Changes to a minibinder against a Solitalea ATPase

The target is an ATPase from Solitalea, possibly a single domain of it.

Target sequence: MNKVSYKTEINAPTEKVWSVLWEDKTYRDWSGVFHPENHIVSDWEVGGRILFVDNKGNGAFAQIIENTPNEFMSFKHLGWVGDWKELPLDYEVTINGKVMRWTEVTESYLLHEKNGITTLTVEMVGPKSDWEEYGNVVYPKALQRVKDLAEMN

The site combines an exposed strand edge, a patch of aromatic and aliphatic side chains, and neighboring loops and helix. All structures and binding effects described here come from computation, not measurement.

Starting minibinder, 93 residues: MKRRRIELDLDDDSGDPGSAISRLKRLIKQALEAIEELGDDPEEARVLFSMLINIIMDYVGQYLQDLELDEEAIEEIVEEAEEEFEELMEARR

Predicted complex (target, then binder):
């Protein structure tokens, strides 16, 4: 199992950062660095599904492991979504040797506030594979956008 | 539990504007070949096709920053791919 983490410090309370992360309008904004029009479809229940899809129903799905508002969100990637349908088979897709999507990776968002500053930590834990290279490209950009949005106003 | 592997590869031909369109089309062609080789039923094949197109577009947007394709050209390429996919599925009947 490999572990990767990305961290940023945000001059805003955890409630604001949490809202930016998971409310639909701001989620679409910061997650757009991954894919245009990306958004969440979920009932937000622990043990339930969380889908990360575009307006054509293409993307990924996971199971929510933890959801503690303003503190901790965690989900385990289970597979892909195409045309609004979960793909039942487990696929590994590489383009030019780069792993494009992950299965069995647990992705977690941790918030900790001290002296008015929120530390946002994103941790990914999964089987050894090439998924780390994709994350190293996109997550620093995504977290900078979360920071910008949360510090607005 | 056997994980299915789909490997798509580009030729290393950067710097030519015409090659950007050719690279995108080549990735799509390889995706269609993978779908044909896997032989999944039509419903699963359609889900896989949609997934692979999405992944290819993500790759182009994130790793091939020197591409100067506009949205209209990309949409036409994807529409052509959808037609080819439908022909592939019809040929299985």
């Amino acid at each position: 199992m490999n572990k990767v983490s990305y961290k940023t410090e945000i001059n805003a309370p955890t409630e604001k950062v949490w809202s930016v992360l998971w409310e639909d309008k701001t989620y679409r904004d910061w997650s757009g660095v991954f894919h245009p029009e990306n958004h969440i479809v979920s009932d937000w229940e622990v043990g339930g599904r969380i889908l990360f899809v575009d307006n054509k129903g293409n993307g990924a799905f996971a199971q929510i492991i933890e959801n503690t508002p303003n503190e901790f969100m965690s989900f385990k990637h289970l597979g892909w979504v195409g045309d609004w349908k979960e793909l039942p088979l487990d696929y590994e897709v590489t383009i030019n040797g780069k792993v494009m999507r992950w299965t069995e990776v647990t992705e977690s968002y941790l918030l900790h506030e001290k002296n008015g500053i929120t530390t946002l930590t994103v941790e990914m834990v999964g089987p050894k594979s090439d998924w780390e290279e994709y994350g190293n490209v996109v997550y620093p950009k995504a977290l900078q956008r979360v920071k910008d949005l949360a510090e607005m106003n | 539990m056997k994980r299915r592997r789909i490997e798509l590869d580009l030729d290393d031909d950067s710097g030519d504007p015409g090659s950007a369109i050719s690279r995108l089309k080549r990735l799509i062609k390889q995706a269609l070949e993978a779908i044909e080789e896997l032989g999944d039923d039509p419903e699963e094949a359609r889900v896989l096709f949609s997934m692979l197109i999405n992944i290819i577009m993500d790759y182009v947007g994130q790793y091939l920053q020197d591409l100067e394709l506009d949205e209209e050209a990309i949409e036409e390429i994807v529409e052509e791919a959808e037609e080819e996919f439908e022909e592939l599925m019809e040929a299985r009947r």

The binder pairs its first strand with target residues 90–96 and lays its second helix across the patch. Every change is made in the binder, and each mutant is compared with the reference, the best design so far.

Mutant 1. p.Ser50Asn + p.Gln65Glu. Ser50, in helix 2, grazes target Asn58, Gly82 and Asp83, while the loop residue Gln65 brushes target Lys141. Following these changes, the complex shows essentially unchanged predicted binding. Asn50 hydrogen-bonds to target Asn58, and Glu65 finds no lasting partner, despite the lysine's opposite charge. The starting design remains the reference.

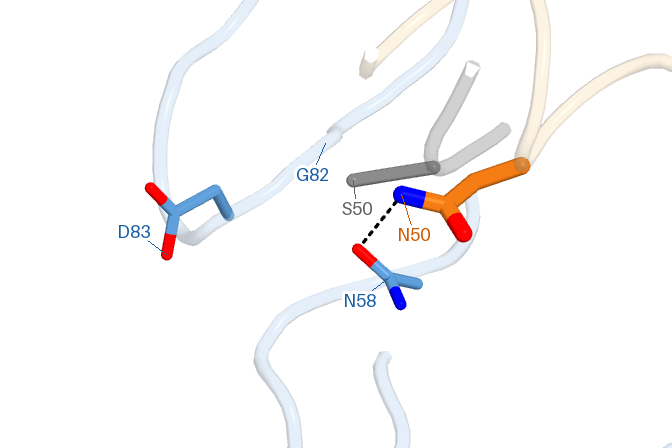
Binder p.Ser50Asn beside target Asn58, Gly82 and Asp83, with the old side chain gray, the new one orange and target residues blue. Here and below, any dashes link polar atoms that lie close in one sampled model; the description keeps to bonds found in a majority of the models.

Mutant 2. p.Glu43Ser. Glu43, early in helix 2, forms a salt bridge with target Lys85. The variant probably binds much more strongly. Ser43 hydrogen-bonds to the same lysine, while binder Arg46 gains contact with target Gly82 and Asp83, and binder Leu48 with target Leu89. The small side chain may let the helix settle closer, outweighing the lost charge pair. This becomes the reference.

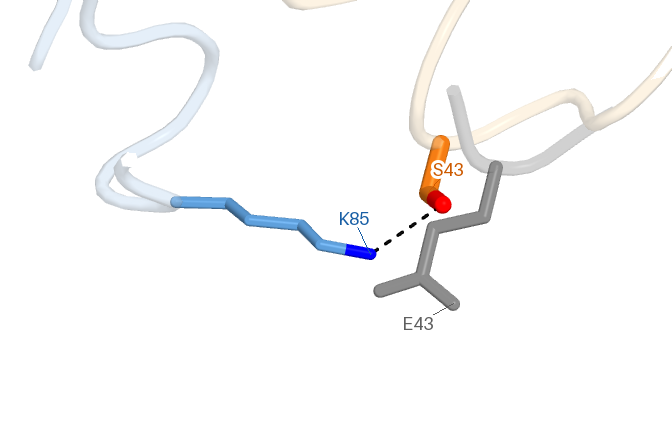
Binder p.Glu43Ser beside target Lys85.

Mutant 3. p.Ser50Asp + p.Gln65Asn. Ser50 now hydrogen-bonds to the backbone of target Gly59 and Val81. Gln65 bonds to target Val33 and Lys141 and rests against Val137 and Val138. The variant shows much poorer predicted binding. Neither new residue holds a contact. Aspartate cannot donate hydrogen bonds as serine does, and asparagine may be too short, but their effects are not separated. Both are dropped.

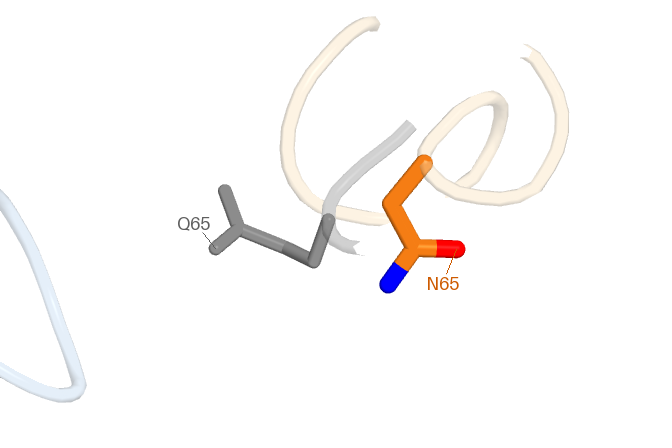
Binder p.Gln65Asn, with the old binder laid onto the new pose and no target residue near enough to draw.

Mutant 4. p.Arg3Ala + p.Arg4Gln + p.Ile56His. Arg3 forms salt bridges with target Asp90 and Glu104. Arg4 lies against target Tyr91 and pairs with the Glu92 backbone, while Ile56 in helix 2 only skims target Ile95. For this variant, binding probably deteriorates sharply. No reliable complex is predicted. Removing positive charge beside an acidic strand may contribute, as may the more polar histidine. The reference stands.

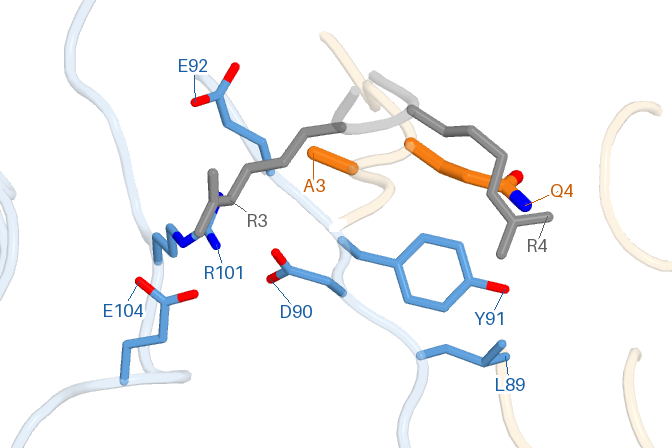
Binder p.Arg3Ala + p.Arg4Gln near target Asp90, Tyr91, Glu92 and Glu104.

Mutant 5. p.Leu27His + p.Ser43Ile + p.Glu75Ala. Leu27 in helix 1 touches target Ile95, Ser43 bonds to target Lys85, and Glu75 in helix 3 sits near the like-charged target Glu37. In a phrase, the prediction is much worse. The binder's placement becomes uncertain. Histidine may suit the nonpolar contact poorly, and isoleucine lacks serine's hydroxyl; any relief of charge repulsion fails to compensate. None is kept.

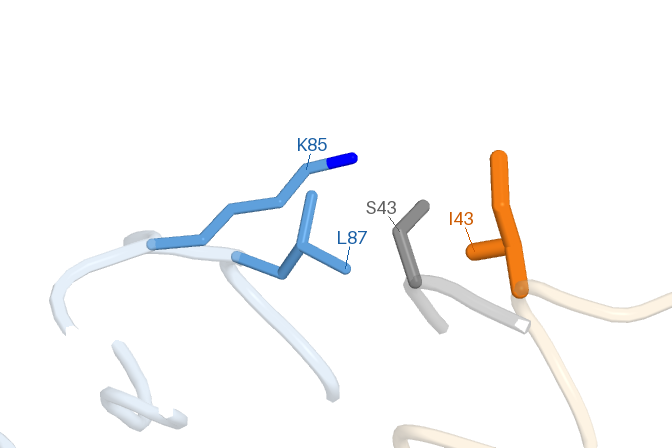
Binder p.Ser43Ile near target Lys85 and Leu87, with the variant laid onto the earlier design's pose.

Mutant 6. p.Arg46Gln + p.Ile55Tyr. In helix 2, Arg46 rests on target Gly82 and Asp83, and Ile55 on target Trp80, Val93 and Met100. Following these changes, the complex shows improved predicted binding. Gln46 keeps the arginine's contacts. Tyr55 keeps the isoleucine's, extends to target Arg101 and Trp102, and hydrogen-bonds to the Trp102 backbone. A ring with a polar tip plausibly suits this pocket, although neither change is tested alone. Both enter the reference.

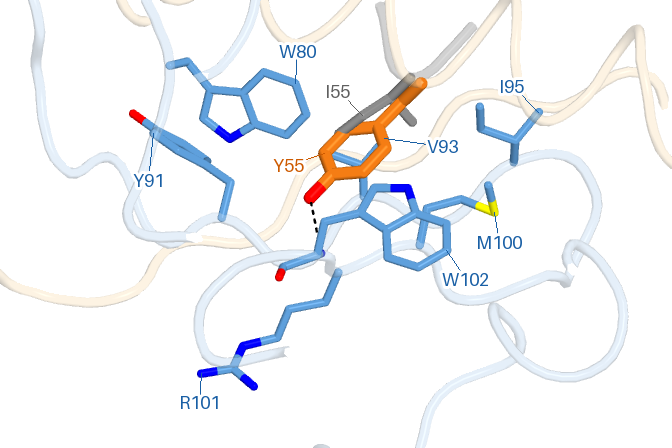
Binder p.Ile55Tyr among target Trp80, Val93, Met100, Arg101 and Trp102.

Mutant 7. p.Leu48Lys + p.Asn54Tyr. Also in helix 2, Leu48 contacts target Leu89 and Tyr91, and Asn54 lies against target Trp80. The variant probably binds far less strongly. It has no dependable docked arrangement. Lysine brings charge to a hydrophobic contact, and tyrosine may crowd the middle of the interface. Both are discarded.

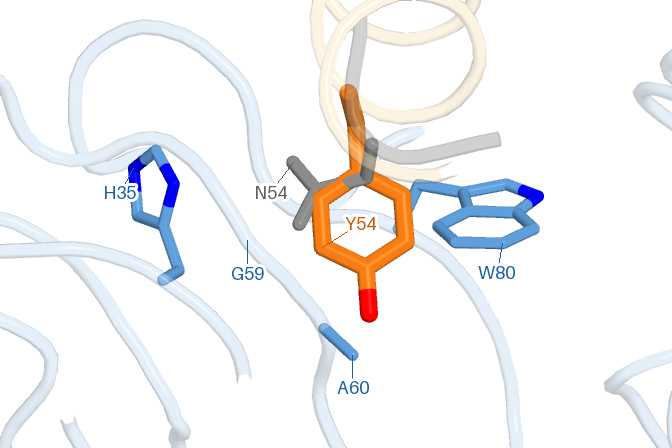
Binder p.Asn54Tyr near target His35, Gly59, Ala60 and Trp80.

Mutant 8. p.Ile6Asp + p.Ser43Trp + p.Gln46Leu. Ile6 leans on target Tyr91 and pairs with the backbone of Glu92 and Thr94. Ser43 now only brushes target Lys85 and Leu87, while Gln46 meets target Gly82 and Asp83. The variant shows much poorer computed binding. The model cannot place it with confidence. Aspartate is a poor strand former and approaches an acidic edge, and tryptophan may be too bulky, but the cause is unresolved. The reference is unchanged.

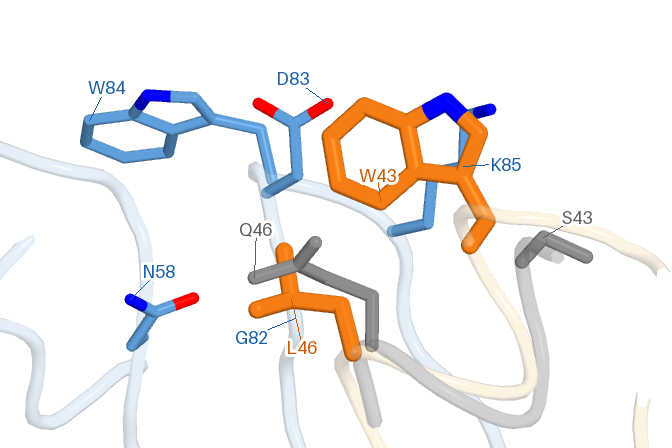
Binder p.Ser43Trp + p.Gln46Leu near target Gly82, Asp83 and Lys85, with the variant laid onto the earlier design's pose.

Mutant 9. p.Met57Lys. Met57 in helix 2 lightly touches target Phe34 and His35. For this variant, binding probably deteriorates greatly. Lys57 makes no persistent contact, and binder Asp58 and Gln62 lose hydrogen bonds to target Tyr134, Glu133 and Val137. A charge beside the phenylalanine may unsettle this end of the helix. Met57 stays.

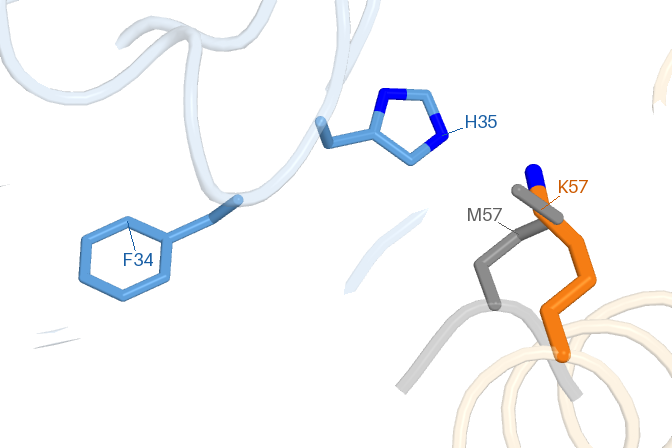
Binder p.Met57Lys beside target Phe34 and His35.

Mutant 10. p.Arg5Thr. Arg5, on the binder's strand, forms a salt bridge with target Glu92. The predicted outcome, in short, is far worse. Thr5 hardly reaches the glutamate, and binder Val47 and Leu48 lose target Leu89. Although threonine favors strands, the charge pair seems to matter more, perhaps by positioning the whole binder. Arg5 stays.

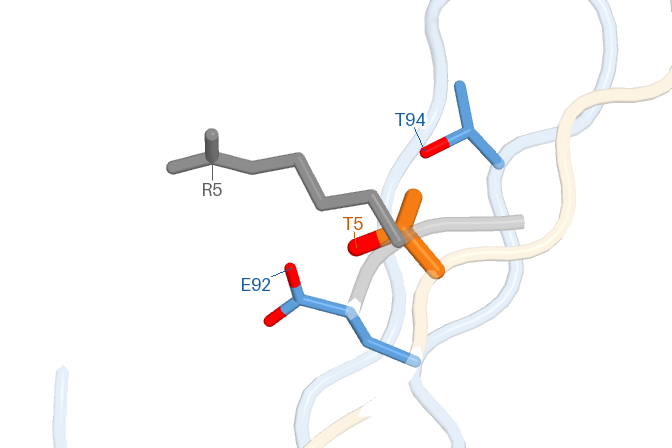
Binder p.Arg5Thr beside target Glu92 and Thr94.

Mutant 11. p.Gln46Ile + p.Tyr55Met. Gln46 contacts target Gly82 and Asp83, and Tyr55 spans the pocket from target Trp80 to Trp102. Following these changes, the complex shows severely impaired predicted binding. Ile46 only grazes Asp83. Met55 retains the contacts isoleucine once made, but loses Arg101, Trp102 and the hydrogen bond. This fits a benefit from tyrosine, though position 46 again changes alongside it. Neither is retained.

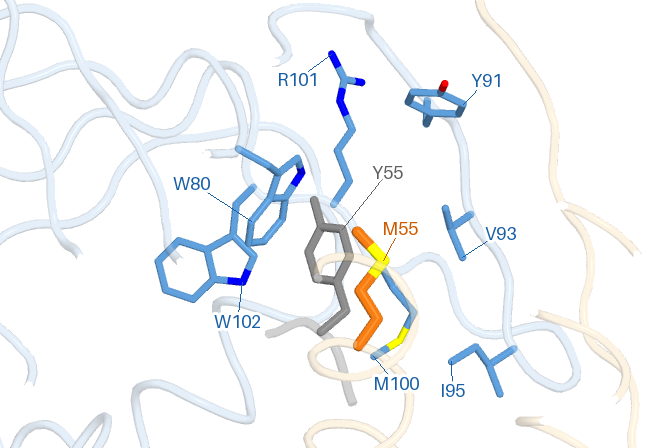
Binder p.Tyr55Met among target Trp80, Val93, Met100, Arg101 and Trp102.

Mutant 12. p.Val47Ala. Val47 in helix 2 nestles against target Trp80, Leu87 and Leu89. The variant probably binds much less strongly. Ala47 touches target Gly82 instead, and binder Glu44 and Leu48 lose their contacts with Leu87 and Leu89, respectively. A methyl group appears too small for this hydrophobic cluster. Val47 stays.

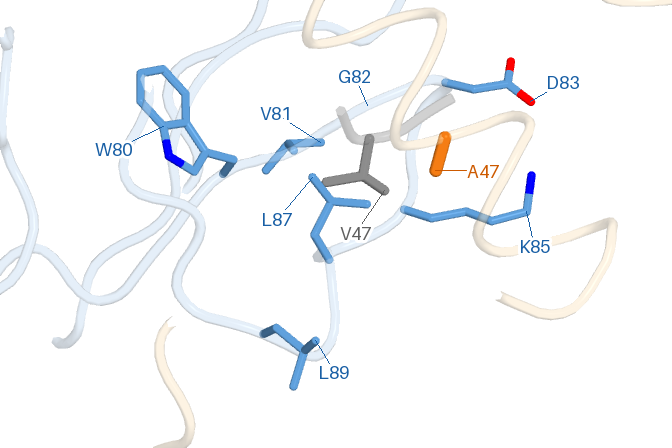
Binder p.Val47Ala near target Trp80, Gly82, Leu87 and Leu89.

Mutant 13. p.Leu10Ala + p.Arg23Lys + p.Glu79Ala. Leu10, in the loop after the strand, rests on target Asn96. Arg23 in helix 1 and Glu79 in helix 3 have no stable target partners. The variant shows better predicted binding. The Ala10 backbone and binder Asp11 both hydrogen-bond to Asn96, while Lys23 and Ala79 remain out of contact. A smaller residue may let the loop approach, though the other changes could act through the binder's fold. All three join the reference.

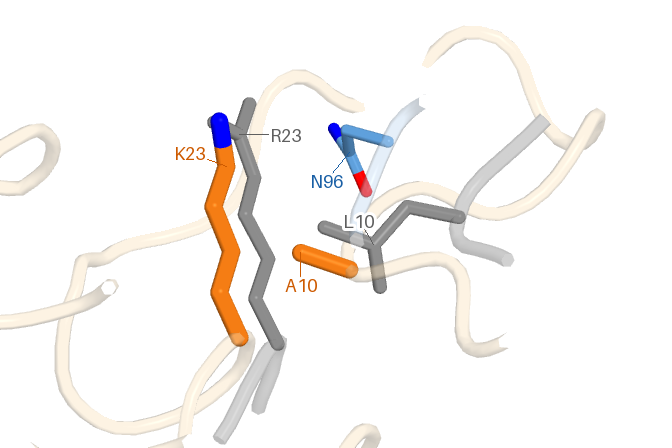
Binder p.Leu10Ala + p.Arg23Lys, with target Asn96 drawn.

Mutant 14. p.Glu7Thr + p.Val47Ala + p.Asp58Ala. Glu7 on the strand skims target Thr94, Val47 contacts target Trp80, Leu87 and Leu89, and Asp58 in helix 2 hydrogen-bonds to target His35 and Trp102. For this variant, binding probably deteriorates sharply. Thr7 remains marginal, Ala47 touches only target Val81 and Leu87, and Ala58 trades its hydrogen bonds for contact with target Tyr134. Lost packing and lost polar bonds may both count. The reference holds.

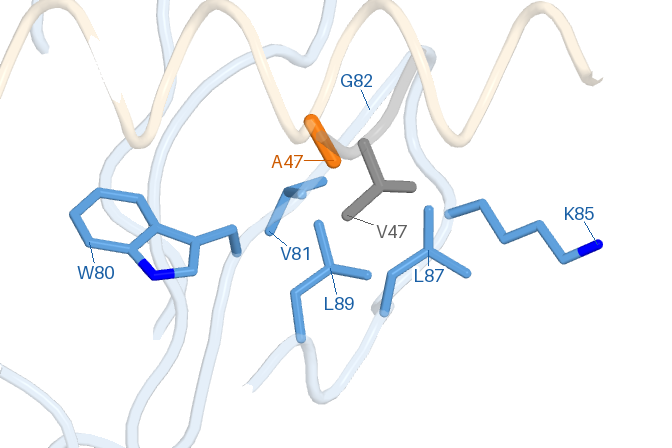
Binder p.Val47Ala near target Trp80, Val81, Leu87 and Leu89.

Mutant 15. p.Val47Ala + p.Asp58Ala. The same hydrophobic contacts and hydrogen bonds are involved, with Glu7 left in place. In a word, the prediction is worse. Ala47 keeps target Trp80 and Leu87 but loses Leu89, and Ala58 again touches target Tyr134. The milder decline suggests that p.Glu7Thr adds a cost in mutant 14, which its contacts do not explain. The effect of p.Asp58Ala alone remains unknown. Neither change is kept.

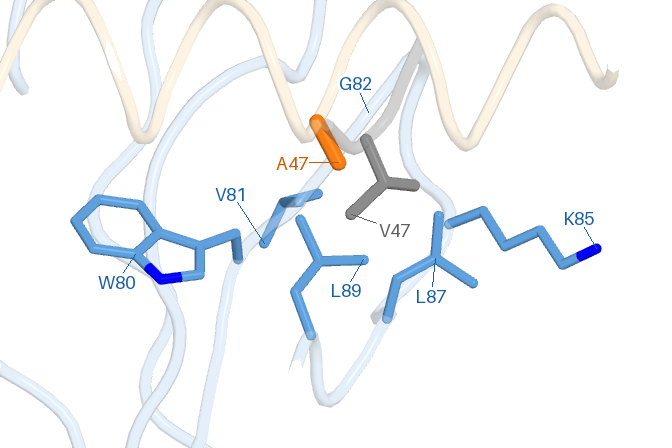
Binder p.Val47Ala near target Trp80, Leu87 and Leu89.

The best design is mutant 13, which differs from the start by p.Leu10Ala + p.Arg23Lys + p.Glu43Ser + p.Arg46Gln + p.Ile55Tyr + p.Glu79Ala. It is predicted to bind far better, with a confidently modelled interface.

Final sequence: MKRRRIELDADDDSGDPGSAISKLKRLIKQALEAIEELGDDPSEAQVLFSMLINYIMDYVGQYLQDLELDEEAIEEIVAEAEEEFEELMEARR

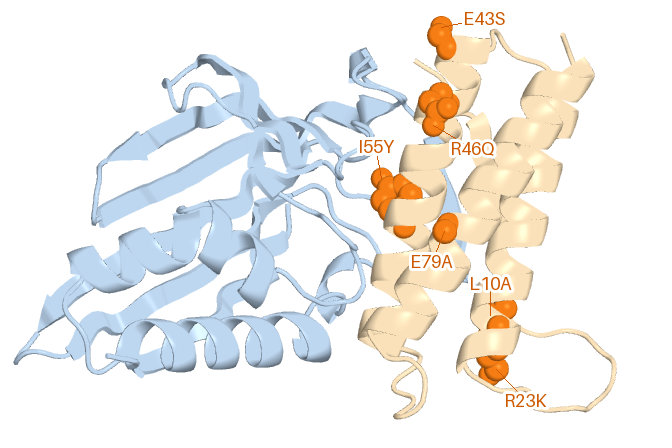
The final complex, with the target pale blue, the binder pale orange and side chains that differ from the start as orange spheres.

Against this target, the predictions favor a binder strand that pairs with the Glu92–Asn96 edge and presents arginines to its acidic residues, most clearly binder Arg5 to target Glu92. Along helix 2, they favor hydrophobic side chains at binder positions 47, 48, 51 and 57, facing target Trp80, Leu87, Leu89, Tyr91 and Phe34, and a small polar residue at binder position 43. With less certainty, because the changes come in groups, they favor binder Tyr55 reaching target Trp102, hydrogen-bonding Gln46, Ser50 and Asp58, and a small residue at position 10. They argue against shrinking binder Val47, removing the strand's positive charges, adding bulk at position 43, or putting charge into the hydrophobic contacts.